# Designing a minibinder against a DUF4251 domain-containing protein

The target is a DUF4251 domain-containing protein from Bacteroidota.

Target sequence: MRLSILLISFFFLCSSLSAQNNVPAQKKHVSLNPYDFTIKDTANYIFFPNTQIQLKPPAHFVPYEKIHGFMHPGSSSTLQVTEIQGTPYVMYVKGLTEEYFAQQGIKLVNTENITTKNGNKAVIYTLSFTVKGIDYERMMMFTGDYDRTIWVNANYPVMTKFLLESVLKNSLLSVRF

Starting binder sequence: QDIDIEVDESELTLESLEKRLEEIKSNPNATQEDYAIYFALFALYLMNHSGDDDDDDDDFFDDYFEEILSI

Here is the predicted structure of the unmutated complex.
Amino acid sequence: MRLSILLISFFFLCSSLSAQNNVPAQKKHVSLNPYDFTIKDTANYIFFPNTQIQLKPPAHFVPYEKIHGFMHPGSSSTLQVTEIQGTPYVMYVKGLTEEYFAQQGIKLVNTENITTKNGNKAVIYTLSFTVKGIDYERMMMFTGDYDRTIWVNANYPVMTKFLLESVLKNSLLSVRF
Amino acid sequence: QDIDIEVDESELTLESLEKRLEEIKSNPNATQEDYAIYFALFALYLMNHSGDDDDDDDDFFDDYFEEILSI
């Protein structure tokens, strides 16, 4: 439902541009609401779609059911979760080495052991990759309990990392299950 | 409270977006609106560089995000 609102906002932006495309001018008028693009922390827990896992997504990240997560189209940024039953995360991540990622064409930038704001031990792998000429980073966080792994990804463009990394990391660390 | 901006799509490139972002970053008087305009232009750039126009913009974002997530 919130994805439809963000897509309507992009559709509105696109529709305004399309209406101006019928004008024989070199410039086009685009109408936008700056509120729809603001990046900041939020205080409210929201469930990942179709899960019992919650976090505090950044402002205007909207539910995107197809990825079991949230998206911010204006920054091409996402949050998503995967729940893996029957395995604690420390066993699941044993094979996640720099060599493993390099074989997949992905650069491992950093590994950090950390504790979430709710007291859960976690590890964050920071990866980098390129899509359509745009460089991205992914903070890939693994956490959970004895019998399951909670795997949360945050993707964001390197170009806007200075705005997005800390806000998305705060969201990852807010996770609760 | 919407704002109106003029966009010359021929000047909307990754290079121009990087330059705009650097100007905002270096401006001590930069506002939240400056960043919001930047993100709107970035979204427009992505839509213009997704390949052929599609009848449904939902399919564009689905395809683009799926490509990111497939990595």
């Amino acid at each position: 439902m919130r994805l439809s609102i963000l897509l309507i906002s992009f559709f509105f932006l696109c529709s305004s541009l399309s209406a101006q495309n019928n004008v024989p001018a070199q410039k086009k008028h685009v109408s936008l609401n700056p509120y729809d693009f603001t990046i900041k922390d939020t205080a409210n827990y929201i469930f990942f779609p179709n899960t019992q896992i919650q976090l505090k997504p950044p402002a205007h990240f909207v539910p995107y059911e197809k990825i079991h997560g949230f998206m911010h189209p204006g920054s091409s940024s996402t949050l998503q979760v995967t729940e893996i039953q029957g395995t604690p995360y420390v066993m699941y991540v044993k094979g996640l080495t720099e060599e493993y990622f390099a074989q997949q064409g992905i650069k491992l930038v950093n590994t950090e052991n950390i504790t979430t704001k709710n007291g859960n031990k976690a590890v964050i792998y920071t990866l980098s990759f390129t899509v359509k000429g745009i460089d991205y980073e992914r903070m890939m966080m693994f956490t959970g309990d004895y019998d399951r792994t909670i795997w949360v990804n945050a993707n964001y463009p390197v170009m806007t990392k200075f705005l997005l990394e800390s806000v998305l990391k705060n969201s990852l660390l807010s996770v609760r299950f | 409270q919407d704002i109106d901006i003029e966009v010359d799509e021929s000047e909307l490139t990754l290079e121009s977006l990087e330059k705009r972002l650097e100007e905002i970053k270096s401006n001590p008087n930069a506002t939240q609106e400056d960043y919001a305009i930047y993100f709107a232009l970035f979204a427009l750039y992505l839509m213009n560089h997704s390949g052929d126009d599609d009848d449904d913009d939902d399919d564009f974002f689905d395809d683009y995000f799926e490509e990111i997530l497939s990595i």

Each effect reported here rests on how a model rates the interface, so structures and outcomes are computed, not measured.

## Isoleucine in place of Phe42

Isoleucine in place of Phe42, in the binder's second helix, gives a poorer predicted binder than the starting design. The phenylalanine ring lies against target Ser75, Ile134, Pro157 and Met159, whereas isoleucine reaches only Met159. Binder Tyr45 and Leu46 pick up Ile134, but apparently cannot make up for the broad ring.

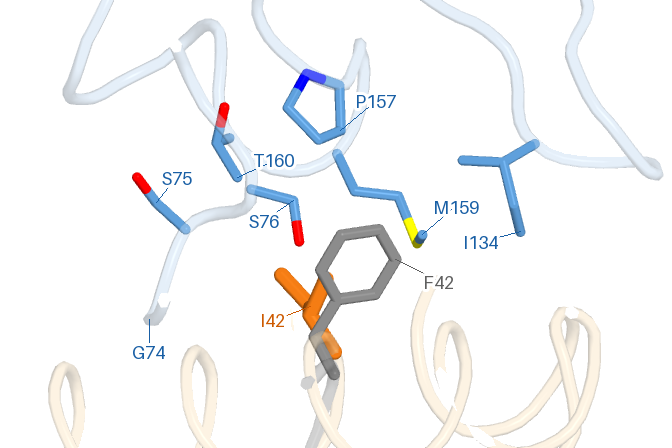
Isoleucine (orange) in place of Phe42 (gray), with target residues including Ser75, Ile134, Pro157 and Met159 in blue. Here and below, any dashes link polar atoms that lie close in one sampled model; the text follows the consensus of the predictions, so the two can differ.

## Phenylalanine in place of Leu14

With phenylalanine in place of Leu14, in the first helix, the variant is less likely to bind, by the model. Leucine rests on target Ile134. The ring may be too bulky here, but the variant has no reliable placement on the target from which to judge.

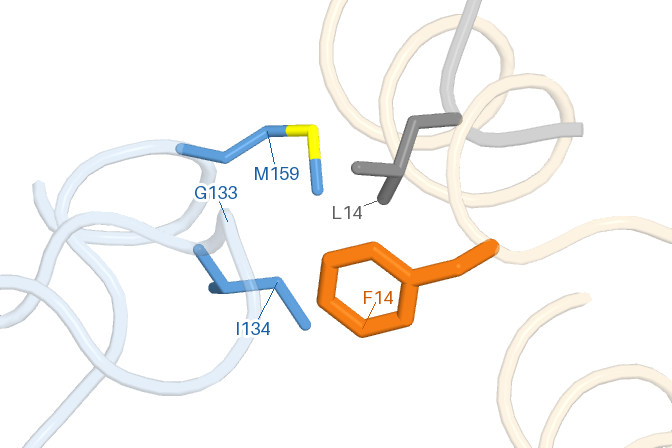
Phenylalanine in place of Leu14, laid onto the earlier design's pose, near target Gly133, Ile134 and Met159.

## Methionine in place of Ala40

Methionine in place of Ala40, in the second helix, makes a poorer predicted binder. Alanine touches target Leu32 and Phe37, hydrophobic neighbors that might seem to suit methionine. Yet the model cannot dock the variant with confidence, and the cause stays unclear.

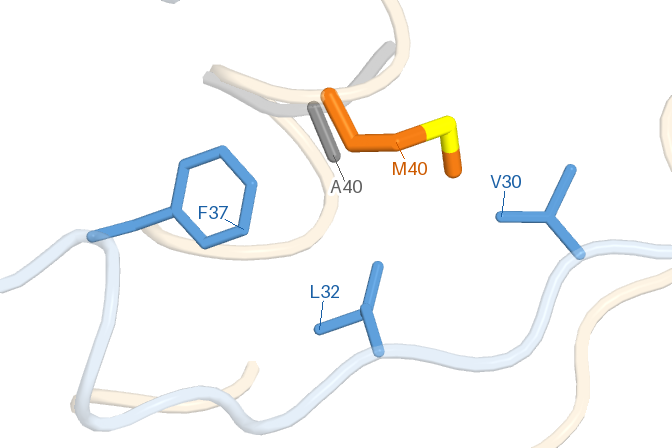
Methionine in place of Ala40, near target Val30, Leu32 and Phe37.

## Valine in place of Phe39

Valine in place of Phe39, in the second helix, leaves the design about as likely to bind, by the model. The ring touches target Phe37, Ile39, Gly74, Ser75, Thr160 and Leu163, and valine keeps only Phe37. New contacts may compensate, including a hydrogen bond from binder Tyr38 to the backbone of target Met159. The starting design remains the best so far.

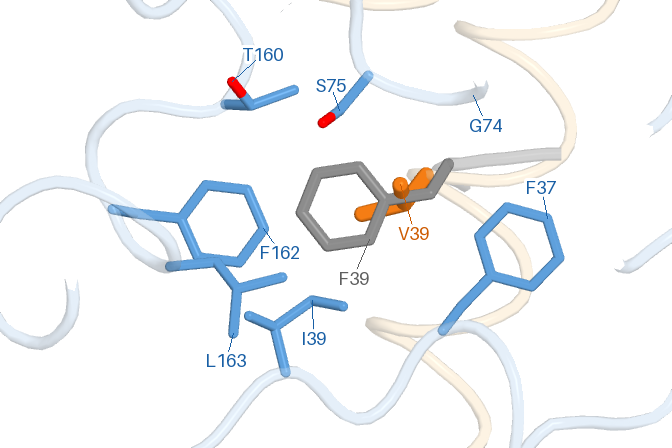
Valine in place of Phe39, with target Phe37, Ile39, Gly74, Ser75, Thr160 and Leu163.

## Glutamine in place of Ala40

Glutamine in place of Ala40 yields a better predicted binder. The longer side chain keeps target Leu32 and trades Phe37 for Val30, while binder Gln32 gains packing and a hydrogen bond at target Pro34. Since methionine fares worse here, length alone is not the explanation, and the polar tip may matter. This variant becomes the best design so far.

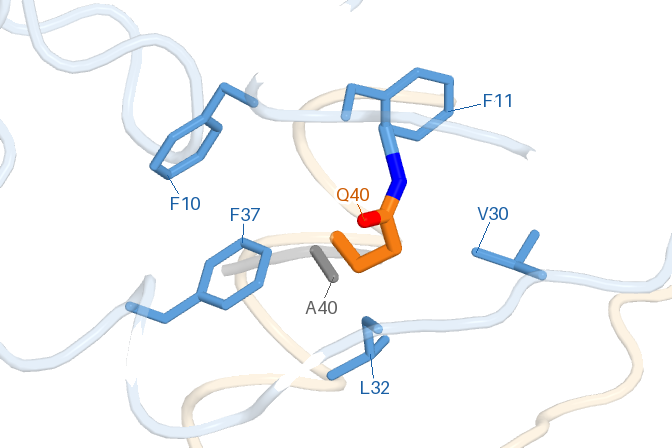
Glutamine in place of Ala40, with target Val30, Leu32 and Phe37.

## Glutamate in place of Gln32

By the model, glutamate in place of Gln32, early in the second helix, makes the design less likely to bind. Glutamine's amide can donate a hydrogen bond to the backbone of target Pro34, which a carboxylate cannot. Glutamate bonds to target Thr38 instead and brings its negative charge close to target Asp36. The lost bond and the repulsion may both count against it in this setting.

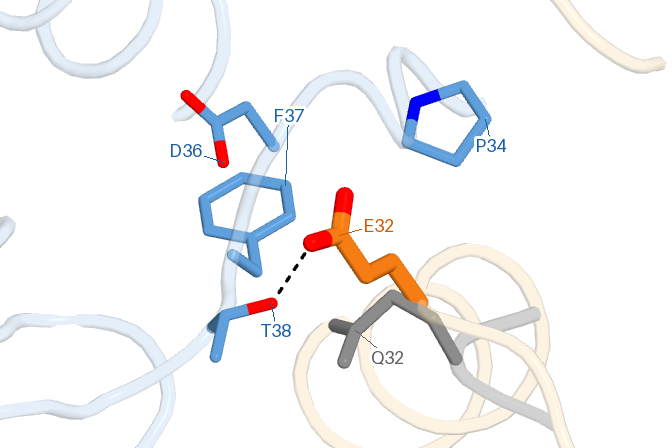
Glutamate in place of Gln32, with target Pro34, Asp36 and Thr38.

## Leucine in place of Asp58

Leucine in place of Asp58, in the third helix, gives a much poorer predicted binder. Aspartate has no lasting contact with the target, and the variant cannot be placed reliably, so contacts do not explain the drop. Asp58 belongs to an acidic run that may help the binder hold its shape.

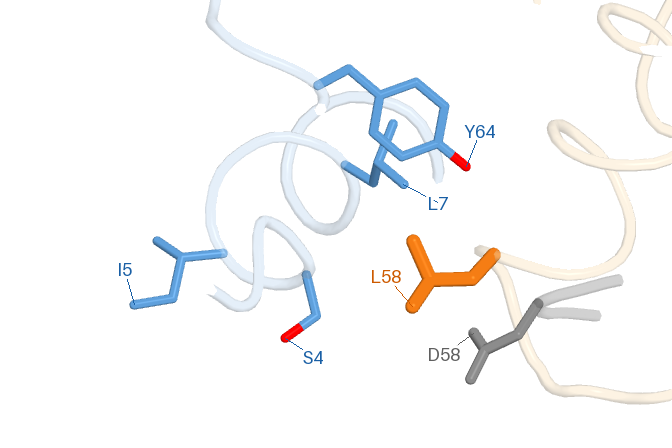
Leucine in place of Asp58, near target Ser4, Ile5, Leu7 and Tyr64.

## Threonine in place of Phe42 and serine in place of Leu69

A variant with threonine in place of Phe42 and serine in place of Leu69 is far less likely to bind, by the model. Both edits put small polar groups where hydrophobic ones meet the target: Phe42 at the patch around Ile134 and Met159, and Leu69, in the third helix, at Ile67 and Gln80. No dependable pose emerges, and either edit could be responsible.

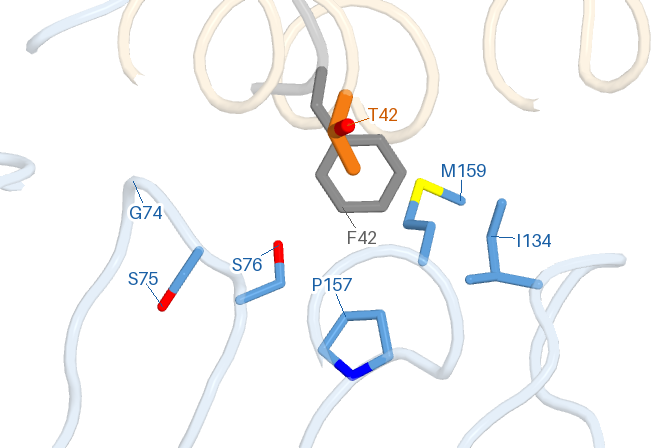
Threonine in place of Phe42, near target Ser75, Ile134, Pro157 and Met159.

## Leucine in place of Tyr38 and of Ile71

Placing leucine at both Tyr38, in the second helix, and Ile71, the binder's last residue, makes a much poorer predicted binder. Tyrosine packs against target Thr160, while its replacement only grazes Met159. Leu71 keeps target Phe129 and the backbone hydrogen bond to Arg138 but loses Ile106. Packing thins at both sites, so neither can be singled out.

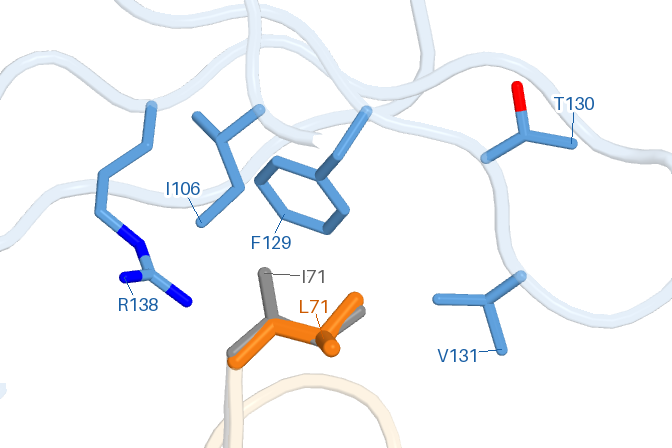
Leucine in place of Ile71, with target Ile106, Phe129 and Arg138.

## Isoleucine in place of Asp58 and of Asp62

With isoleucine in place of both Asp58 and Asp62, in the third helix, the design is far less likely to bind, by the model. Asp62 hydrogen-bonds to target Tyr64 and forms a salt bridge with target Lys66, and isoleucine's side chain can do neither. The variant has no trustworthy pose. However, leucine at position 58 is very costly by itself, so the loss cannot be pinned on Asp62.

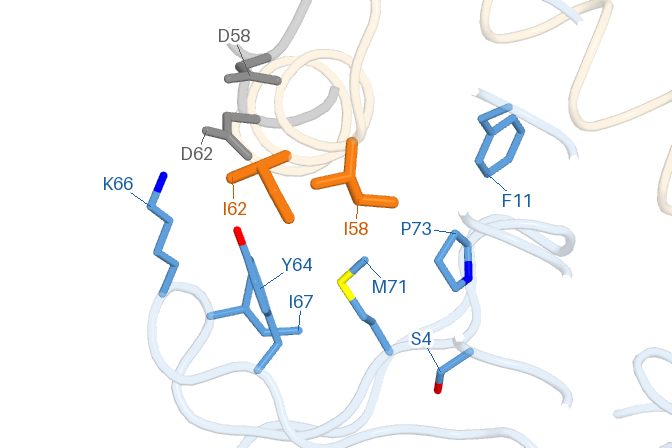
Isoleucine in place of Asp58 and Asp62, near target Ser4, Tyr64 and Lys66.

## Glutamate in place of Gln32 and phenylalanine in place of Ser50

Glutamate in place of Gln32, together with phenylalanine in place of Ser50, produces a better predicted binder. Glu32 again gives up the bond to target Pro34 and rests on Thr38. Further along the second helix, serine only brushes target Lys132, whereas phenylalanine packs against it, presumably along lysine's hydrocarbon stem. Glutamate alone is unfavorable on the same background, so the gain probably comes from Phe50, alone or in combination. Both edits are carried forward.

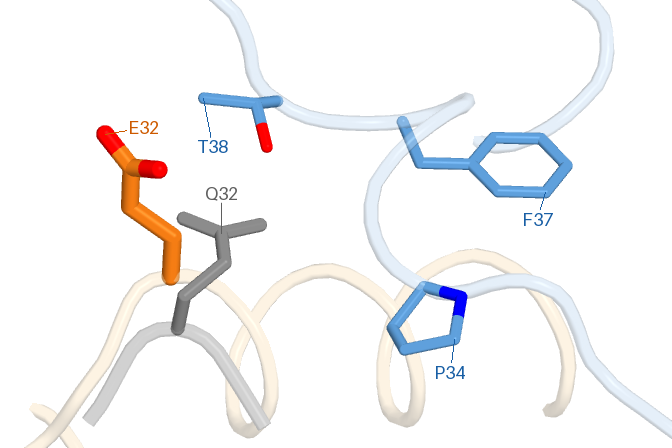
Glutamate in place of Gln32, with target Pro34, Phe37 and Thr38.

## Isoleucine in place of Ala36

The variant with isoleucine in place of Ala36, in the second helix, is more likely to bind, by the model. Alanine touches target Pro34, while the larger isoleucine meets the ring of target Tyr35, and the pose shifts. The binder's N-terminal loop loses hydrogen bonds to target Ser31 and Leu32, and its Glu6 and Glu9 now meet target Arg2 and Met1. The benefit may come from this rearrangement as much as from the local packing. This is now the best design so far.

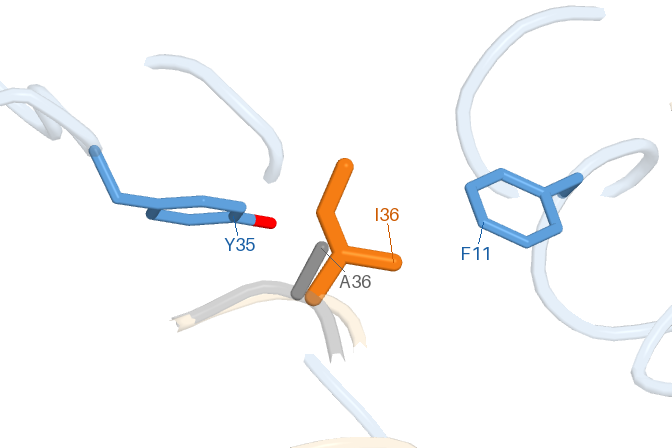
Isoleucine in place of Ala36, with the old binder laid onto the new pose, near target Phe11 and Tyr35.

## Tyrosine in place of Phe60 and leucine in place of Phe65

Two edits in the third helix, tyrosine in place of Phe60 and leucine in place of Phe65, give a much poorer predicted binder. Position 60 has no persistent target contact with either ring. Phe65 spans target Tyr64, Met71, Ser76 and Thr78, and leucine falls short of Thr78. The pose also moves, breaking the contacts with target Met1 and Arg2. The smaller residue at 65 is a plausible cause, though it is not tested alone.

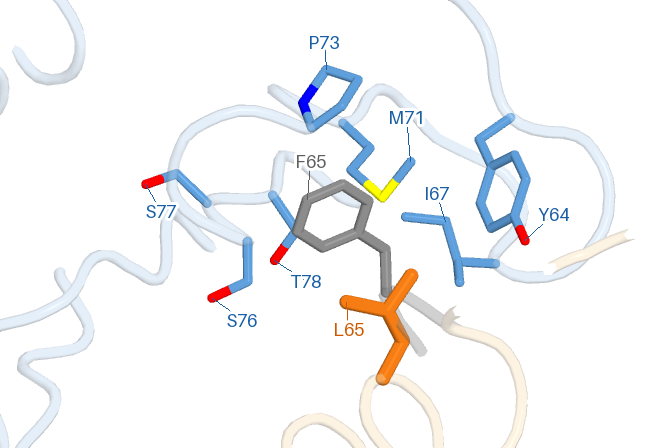
Leucine in place of Phe65, with target Tyr64, Met71, Ser76 and Thr78.

## Tryptophan in place of Glu18

Tryptophan in place of Glu18, in the first helix, leaves the design less likely to bind, by the model. Both side chains lie against target Met159, so the large ring finds no additional partner. The contacts offer no clear reason for the decline.

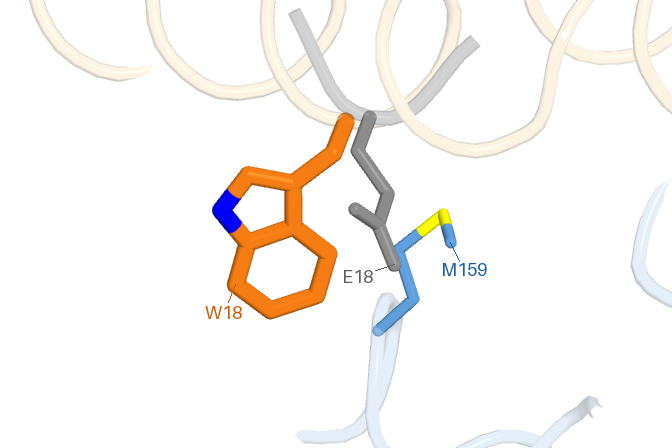
Tryptophan in place of Glu18, beside target Met159.

## Histidine in place of Phe42

A much poorer predicted binder results from histidine in place of Phe42. In the best design so far, phenylalanine touches target Ser75 and Ile134. Histidine keeps only Ser75, and the pose shifts away from the contacts with target Met1 and Arg2. Read alongside isoleucine and threonine, this suggests that the site needs both size and hydrophobicity.

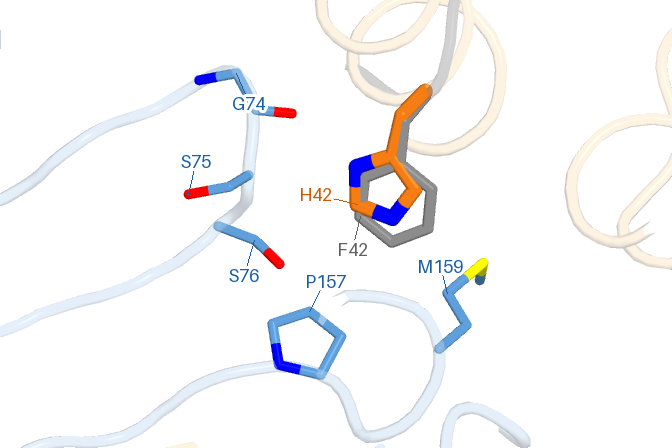
Histidine in place of Phe42, with the old binder laid onto the new pose, near target Ser75, Pro157 and Met159.

## Leucine in place of Tyr64 and of Ile68

Leucine in place of both Tyr64 and Ile68, in the binder's third helix, makes the design far less likely to bind, by the model. The tyrosine packs against target Lys132 and hydrogen-bonds to target Tyr136, while leucine lacks the hydroxyl and only skims this surface. Leu68 keeps target Phe129, Tyr136 and Asn155 but loses Val131. The pose shifts, and renewed backbone bonds to target Val30 and Leu32 do not compensate. Either edit may contribute.

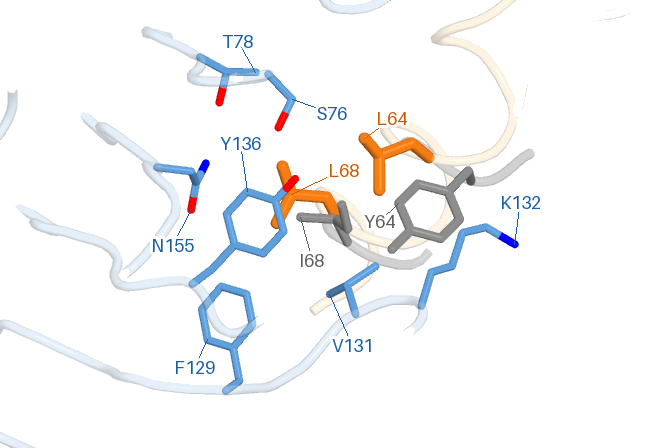
Leucine in place of Tyr64 and Ile68, with target Phe129, Val131, Lys132, Tyr136 and Asn155.

## Leucine in place of Glu9 and lysine in place of Glu32

Combining leucine in place of Glu9 with lysine in place of Glu32 gives a poorer predicted binder. Glu9, in the N-terminal loop, rests on target Met1, but leucine finds no stable partner. Position 32 hardly reaches target Pro34 and Tyr35 with either charge. The pose moves and binder Glu6 loses its salt bridge to target Arg2, a change that cannot be assigned to one edit.

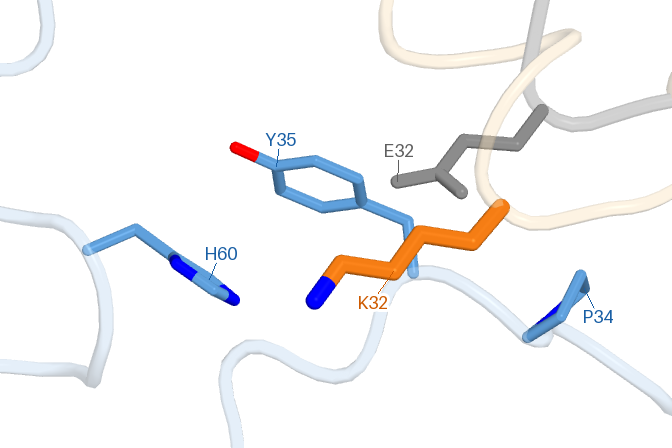
Lysine in place of Glu32, near target Pro34 and Tyr35.

## Valine in place of Ile68

With valine in place of Ile68, the design is less likely to bind, by the model. Valine retains target Phe129, Val131, Tyr136 and Asn155, as well as the backbone hydrogen bond to Arg138. Unchanged partners do not explain the result, but with one carbon fewer, valine may fill the site less snugly.

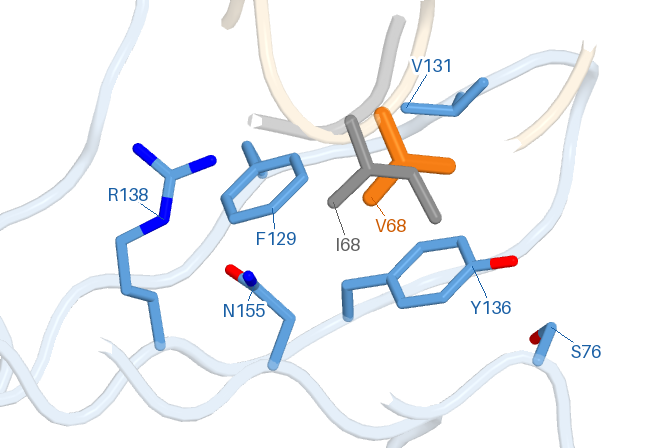
Valine in place of Ile68, with target Phe129, Val131, Tyr136, Arg138 and Asn155.

## The best design overall

The best design carries Glu32, Ile36, Gln40 and Phe50. It is a far better predicted binder than the starting design, and the model is confident in its interface.

Final binder sequence: QDIDIEVDESELTLESLEKRLEEIKSNPNATEEDYIIYFQLFALYLMNHFGDDDDDDDDFFDDYFEEILSI

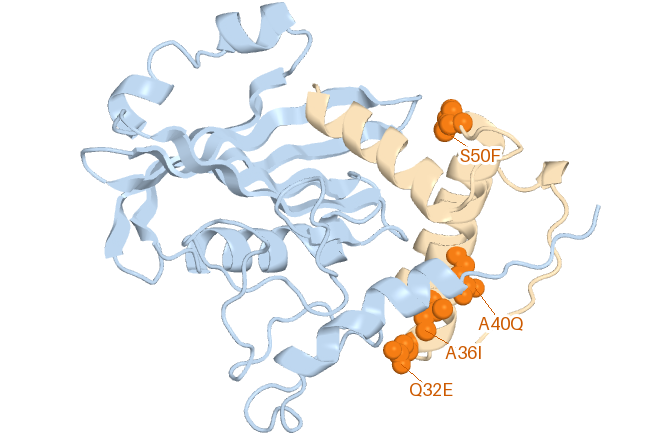
The final complex, with the target pale blue, the binder pale orange and the side chains that differ from the start as orange spheres.

## What this target wants from a binder

In the second helix, the predictions favor a large hydrophobic ring at position 42, against target Ser75 and Ile134, and isoleucine at 36, against target Tyr35. They also favor glutamine at 40, which ends up against target Leu7, and probably phenylalanine at 50, against target Lys132. Position 39 tolerates valine in the starting design despite its broad contacts.

At the binder's C-terminal end, the predictions favor isoleucine at 68, among target Phe129, Val131 and Tyr136. Paired edits give less certain support to Asp62 for its salt bridge, Tyr64 for its hydrogen bond, and Phe65, Leu69 and Ile71 for their hydrophobic packing. In the final pose, binder Glu6 and Glu9 meet the target's N-terminus, and several poorer predicted binders lose these contacts.

The predictions disfavor smaller or more polar residues at 42, shortening Ile68, bulky rings at 14 and 18, and methionine at 40. They also disfavor a hydrophobic replacement for Asp58, even though it has no steady partner on the target.